# Minibinder variants against a head-to-tail stopper

The target was the head-to-tail stopper from unclassified Caudoviricetes.

Target sequence: MTSLTSHLLKQRADLYRKTSASDGQGGTTYSFSLVKANVKCKIDQASGSEQFEAQQAGGSMTHKIYLEHDLNVRRGDEIRHSGDAYRVDLVYAPSTPGVYRRADSELIQPEGVDF

Starting binder sequence: SESPLRRLIRRLEAARSKREARRAIREVLRRARGTDEAEAVLDMVDLARDYVPDLPSDAEVFAILNQ

Predicted structure:
Amino acid sequence: MTSLTSHLLKQRADLYRKTSASDGQGGTTYSFSLVKANVKCKIDQASGSEQFEAQQAGGSMTHKIYLEHDLNVRRGDEIRHSGDAYRVDLVYAPSTPGVYRRADSELIQPEGVDF
Amino acid sequence: SESPLRRLIRRLEAARSKREARRAIREVLRRARGTDEAEAVLDMVDLARDYVPDLPSDAEVFAILNQ
Repeated sequence: MTSLTSHLLKQRADLYRKTSASDGQGGTTYSFSLVKANVKCKIDQASGSEQFEAQQAGGSMTHKIYLEHDLNVRRGDEIRHSGDAYRVDLVYAPSTPGVYRRADSELIQPEGVDF
Repeated sequence: SESPLRRLIRRLEAARSKREARRAIREVLRRARGTDEAEAVLDMVDLARDYVPDLPSDAEVFAILNQ
């Protein structure tokens, strides 16, 4: 059964997660791998006060990304949408289960764009 | 019993006018104020605003919370 909140999540993004592998020399290499494509979401810009409060807590946030309640999103994941990448800093869910999750995220430079 | 967050969702789905939606938001925000669901109720208002026309503005929501 689709939750009522999922009807409000009209955008689609891809979820990536950092993975590790041996580099063949005793060390570790890291890359991002696709966890789930075409994830329902709504991406909103955080207000100035929300961004300030995140900095006071030692984090960085530019956007709030609303997601389905059962998506296994984690801090450090990247949500990629329309050429932009958002690094997840904090995952919030309300006390009432089964409604939604929110990934407080930082917009980083789009992949493949030089400055 | 029905949580403030689920009550808000139900009331917004049933609303047929700006007045009904605004009333639902006001009543649910008052019940959620000072609880751990206040943030979630505010998130739901923000989430719904793009898809349900004529919901209360940020200033109106702030006024409700400070009554």

All structures and outcomes described here were predicted by computation, and none was measured in an experiment.

1. Glu39Phe + Asp50Phe replaced two acids on binder helix 3. Glu39 had rested against target Tyr92 and formed a salt bridge with target Arg102, while Asp50 had paired with target Lys42. The variant scored far below the starting design, which remained the baseline. No reliable binding pose emerged. Phenylalanine cannot form a salt bridge, so the loss of one or both charge pairs was a likely cause.

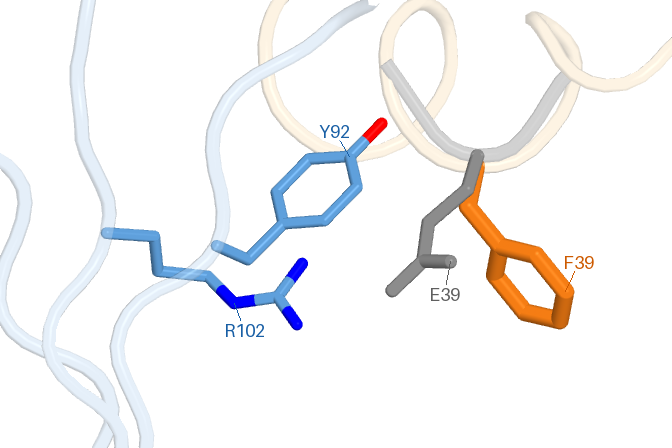
Glu39Phe laid onto the earlier design's pose, with the old side chain in gray, the new one in orange, and target Tyr92 and Arg102 in blue. Throughout, dashed lines are the polar contacts of just the one model drawn; the discussion ignores those that don't recur across predictions.

2. Arg6Lys + Glu37Asp shortened two side chains while keeping their charges. Arg6, on helix 1, had touched target Thr96 and hydrogen-bonded to the backbone of target Pro97. Glu37, on helix 3, had hydrogen-bonded to the side chain and backbone of Thr96. Predicted affinity fell. Asp37 kept those bonds and added one to the backbone of target Ser95, but Lys6 moved to target Leu4, which binder Glu13 no longer touched. Losing arginine's hold on the target loop may have outweighed the added bond.

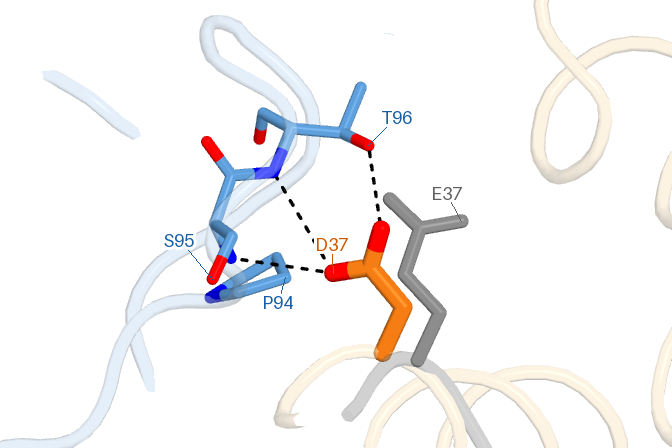
Glu37Asp beside target Pro94, Ser95 and Thr96.

3. Asp36Glu + Glu39Arg lengthened a binder loop residue that had hydrogen-bonded to target Ser95, and reversed the charge facing target Tyr92 and Arg102. The calculation disfavored the pair. Glu36 bonded to both the side chain and backbone of Ser95, and Arg39 still touched Tyr92 but put a positive charge near Arg102. The binder gained contacts with target Leu4, Thr5 and His7 and lost some with Pro94 and Thr96. Repulsion in place of a salt bridge probably contributed.

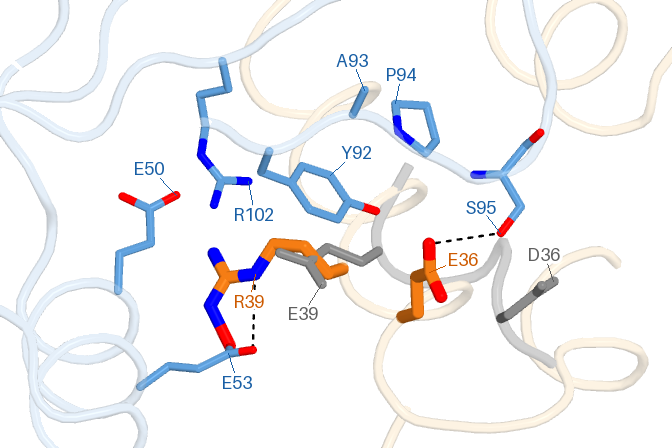
Asp36Glu and Glu39Arg, with target residues including Tyr92, Ser95 and Arg102.

4. Glu39Asp + Asp43Ser altered both binder partners of target Arg102. Asp43, on helix 3, had also lain against target Tyr66 and Tyr100 and hydrogen-bonded to each. The modelled interface deteriorated sharply, and the binder could not be placed with confidence. Serine lacks the charge of aspartate, and aspartate lacks the reach of glutamate, so either mutation could have disrupted this polar network.

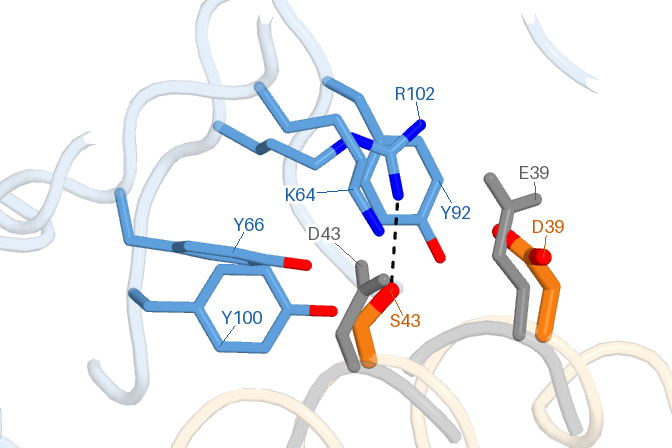
Glu39Asp and Asp43Ser among target Lys64, Tyr66, Tyr92, Tyr100 and Arg102.

5. Glu13Ile + Met44Gln made a helix 1 position nonpolar and a helix 3 position polar. Glu13 had leaned on target Leu4, and Met44 had only grazed target Thr5, Leu8, Val99 and Tyr100. The combination was predicted to be strongly deleterious, and no dependable pose was found. Glutamine may have suited its largely nonpolar surroundings poorly, though its effect could not be separated from the loss of Glu13.

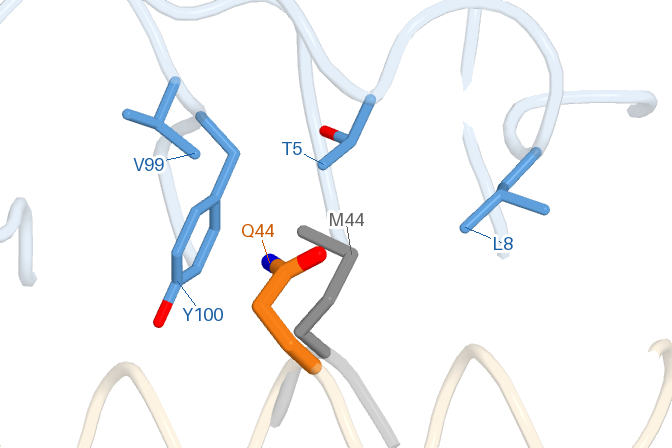
Met44Gln near target Thr5, Leu8, Val99 and Tyr100.

6. Arg31Glu reversed a charge on binder helix 2, at a position with no consistent target contact. The variant scored above the baseline and replaced it, so Glu31 was carried forward. The glutamate made no lasting contact either, and the contacts therefore did not explain the gain. A longer-range electrostatic effect was one possibility.

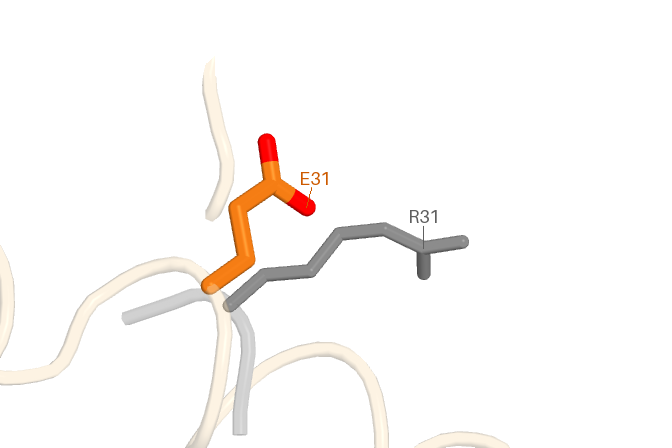
Arg31Glu, with no target residue close enough to be drawn.

7. Arg6Phe + Asp43Thr removed two binder charges. Arg6 had held target Thr96 and Pro97, and Asp43 had linked target Tyr66, Tyr100 and Arg102. Predicted affinity fell steeply, and the model gave no trustworthy arrangement of the complex. A phenyl ring cannot donate arginine's hydrogen bond, nor can threonine form aspartate's salt bridge, and either loss may have been responsible.

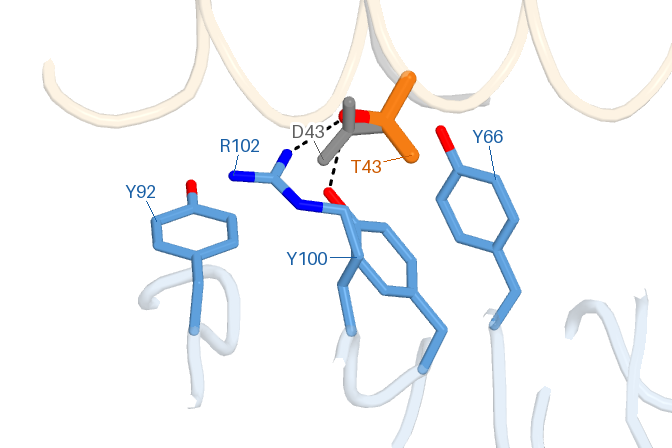
Asp43Thr with target Tyr66, Tyr92, Tyr100 and Arg102.

8. Glu13Phe + Glu37His exchanged two binder acids for rings. In the baseline, Glu13 had touched target Leu4 and hydrogen-bonded to its backbone, while Glu37 had bonded to target Thr96. This variant scored below the baseline. Phe13 settled against target Leu8, and His37 only brushed target Ser95. Binder Ser3, Leu5 and Arg6 all let go of Thr96. New contacts from binder Arg6 to target Leu4 and binder Asp36 to target Tyr92 apparently did not compensate.

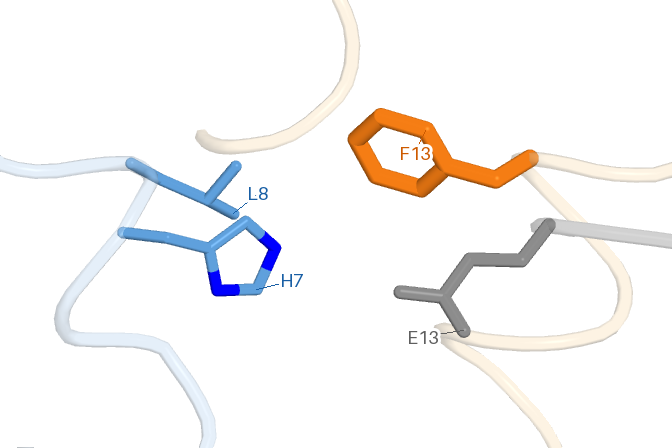
Glu13Phe near target His7 and Leu8, with the old binder laid onto the new pose.

9. Leu5Val + Asp46Phe changed helices 1 and 3. Leu5 had nestled against target Pro94, Thr96 and Val99, and Asp46 had made a salt bridge with target Lys64 and a hydrogen bond with target Tyr66. The calculation strongly disfavored the variant. Val5 no longer reached Pro94, and Phe46 merely skimmed target Lys42, Asp44 and Tyr66. Binder Ile9 and Glu13 lost their packing against target Val99 and Leu4, respectively. Looser packing and the missing charge pair were both plausible causes.

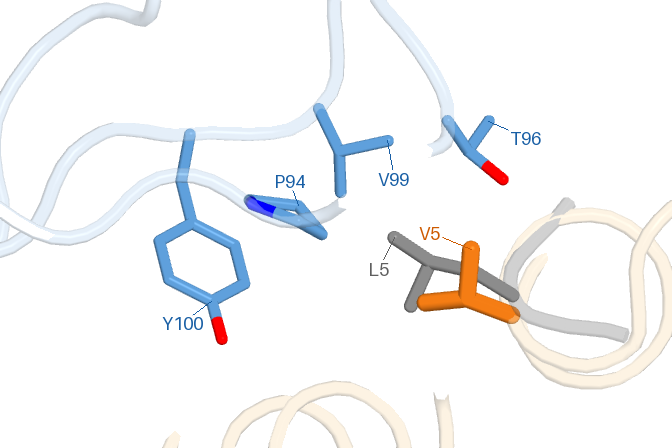
Leu5Val beside target Pro94, Thr96, Val99 and Tyr100.

10. Leu12Lys + Asp46Glu put a charge on helix 1, where Leu12 had lightly touched target Leu4, and lengthened the acid that had engaged target Lys64 and Tyr66. The modelled interface deteriorated greatly. Neither new residue kept a stable target contact, and binder Glu13 stopped packing against Leu4, although binder Met44 and Leu47 reached target Thr5. The Lys64 pairing may have depended on aspartate's length, or Lys12 may have shifted the binder.

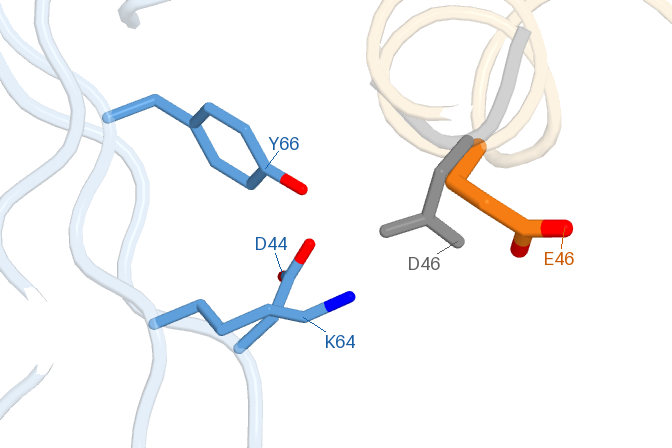
Asp46Glu with target Asp44, Lys64 and Tyr66.

11. Asp43Tyr + Ala48Phe added two aromatic side chains to helix 3. Asp43 had bonded to target Tyr66, Tyr100 and Arg102, whereas Ala48 had scarcely reached target Leu8. The variant scored far below the baseline and had no well-defined pose. Crowding by either ring, along with the loss of the Asp43 carboxylate, could have accounted for this.

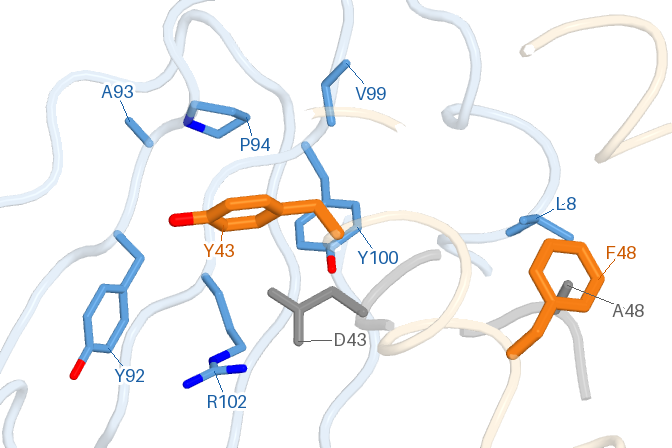
Asp43Tyr and Ala48Phe, with target residues including Leu8, Tyr92, Tyr100 and Arg102.

12. Glu13Pro + Leu47Glu replaced a binder partner of target Leu4 and a helix 3 leucine that had lain against target Lys42 and Tyr66. The pair was predicted to be highly deleterious, and the binder's position was left uncertain. Proline may have distorted helix 1, and glutamate may have been a poor substitute for nonpolar packing despite the nearby lysine.

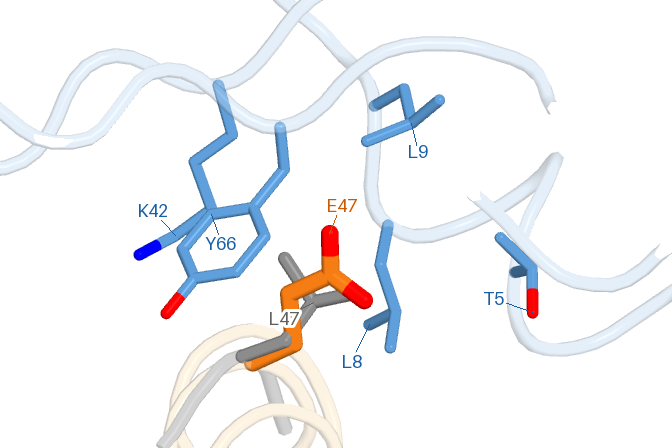
Leu47Glu laid onto the earlier design's pose, with target Thr5, Leu8, Leu9, Lys42 and Tyr66.

13. Ile25Val + Tyr51Thr made two binder side chains smaller. Ile25, on helix 2, had no regular target contact, and Tyr51, on helix 3, had rested on target Leu8. Predicted affinity rose, and both mutations joined Glu31 in the baseline. Val25 did not engage the target and Thr51 only grazed Leu8, so no new contact explained the result. The aromatic ring at position 51 appeared to be dispensable.

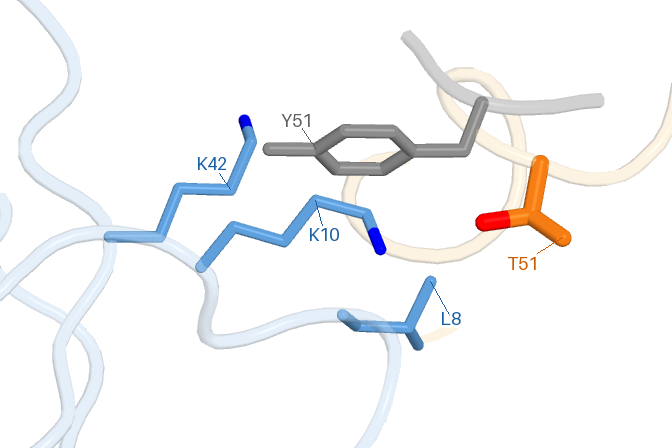
Tyr51Thr near target Leu8, Lys10 and Lys42.

14. Glu13Asn + Leu47Phe shortened and neutralized the residue that had bonded to the backbone of target Leu4, and enlarged the one against target Lys42 and Tyr66. The variant was heavily disfavored by the calculation. Phe47 kept both partners and added target Thr5, Leu8 and Tyr100, but Asn13 held no steady contact, and binder Ser3 stopped packing against target Thr96. The loss at position 13 may have dominated, or the larger ring may have fitted poorly despite touching more residues.

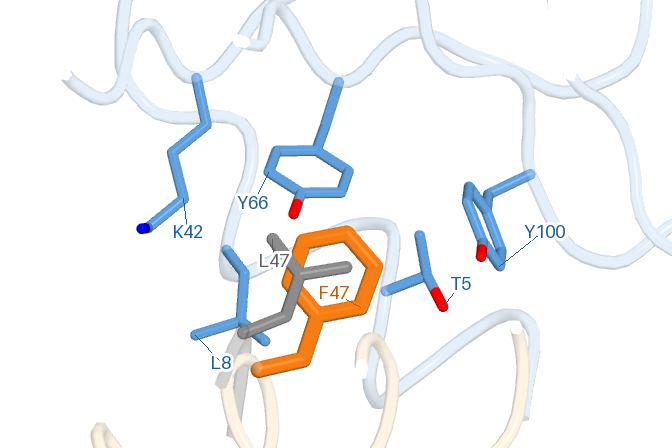
Leu47Phe among target Thr5, Leu8, Lys42, Tyr66 and Tyr100.

15. Thr51Tyr + Ile64Leu restored tyrosine where Thr51 had brushed target Leu8, and changed a helix 4 residue without a lasting target contact. Predicted affinity fell. Tyr51 lay against target Leu8 and Lys10 and hydrogen-bonded to the Leu8 backbone, Leu64 stayed out of the interface, and binder Ser3 lost its packing with target Thr96. Together with variant 13, this suggested a preference for threonine over tyrosine, although neither variant changed position 51 alone.

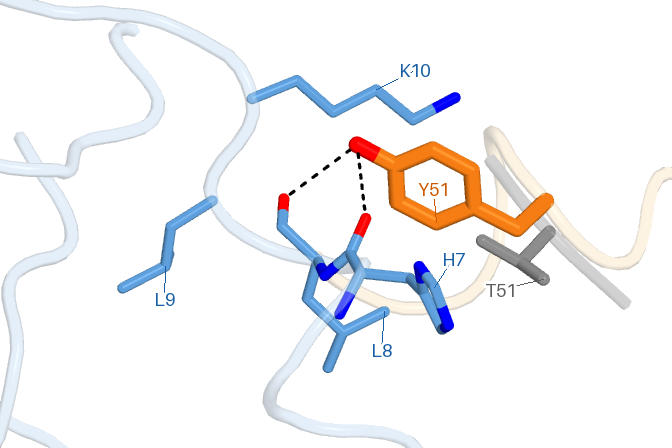
Thr51Tyr beside target His7, Leu8, Leu9 and Lys10.

16. Leu42Arg + Phe62Leu changed residues on binder helices 3 and 4, neither of which had consistently touched the target. The modelled interface improved, and both mutations were kept. Arg42 formed a salt bridge with target Glu50, Leu62 made no stable contact, and binder Ala40 lost its packing against target Tyr100. The added charge pair was a plausible reason for the gain, but Phe62Leu may also have contributed.

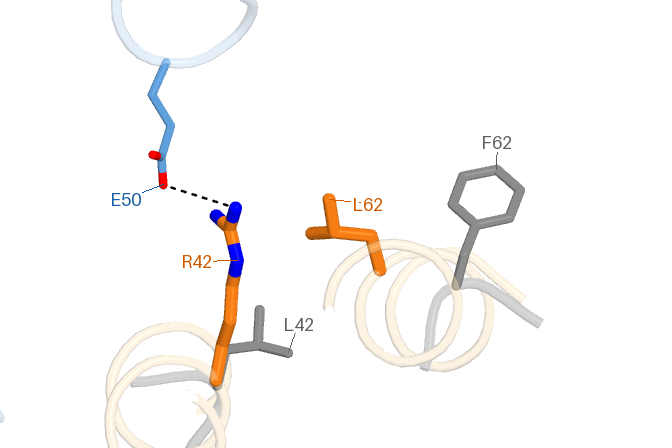
Leu42Arg and Phe62Leu, with target Glu50.

Variant 16 was the best design overall. It carried Ile25Val + Arg31Glu + Leu42Arg + Tyr51Thr + Phe62Leu, scored far above the starting design, and had a confidently predicted interface.

Final binder sequence: SESPLRRLIRRLEAARSKREARRAVREVLREARGTDEAEAVRDMVDLARDTVPDLPSDAEVLAILNQ

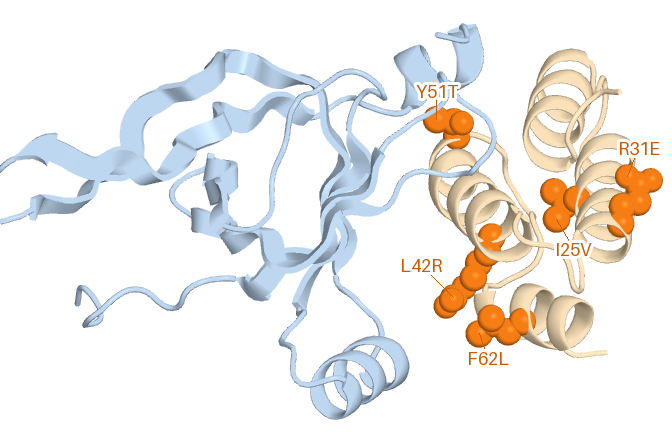
The whole final complex, with the target in pale blue, the binder in pale orange, and side chains that differ from the start as orange spheres.

Against this target, the predictions favored an acidic face on binder helix 3, with Glu39 and Asp43 facing target Arg102, Asp46 facing target Lys64, and Asp50 facing target Lys42. Asp43 also hydrogen-bonded to target Tyr66 and Tyr100, and binder Leu47 supplied aliphatic packing nearby. The target loop from Pro94 to Val99 was held by hydrogen bonds from binder Ser3, Arg6, Asp36 and Glu37, and by the nonpolar binder residues Leu5 and Ala40. Binder Ile9, Leu12 and Glu13 covered target Leu4, with the glutamate adding hydrogen bonds.

The predictions also favored glutamate at binder position 31, the only mutation tested alone. Arginine at 42, facing target Glu50, and threonine at 51 were each favored as part of a pair. The calculation disfavored every variant that replaced binder Arg6, Glu13, Glu37, Glu39, Asp43, Asp46 or Leu47, though each such variant carried two mutations. On that evidence, the changes to avoid were removing, reversing or resizing the interface charges, and adding aromatic bulk to the binding face, even where it made more contacts.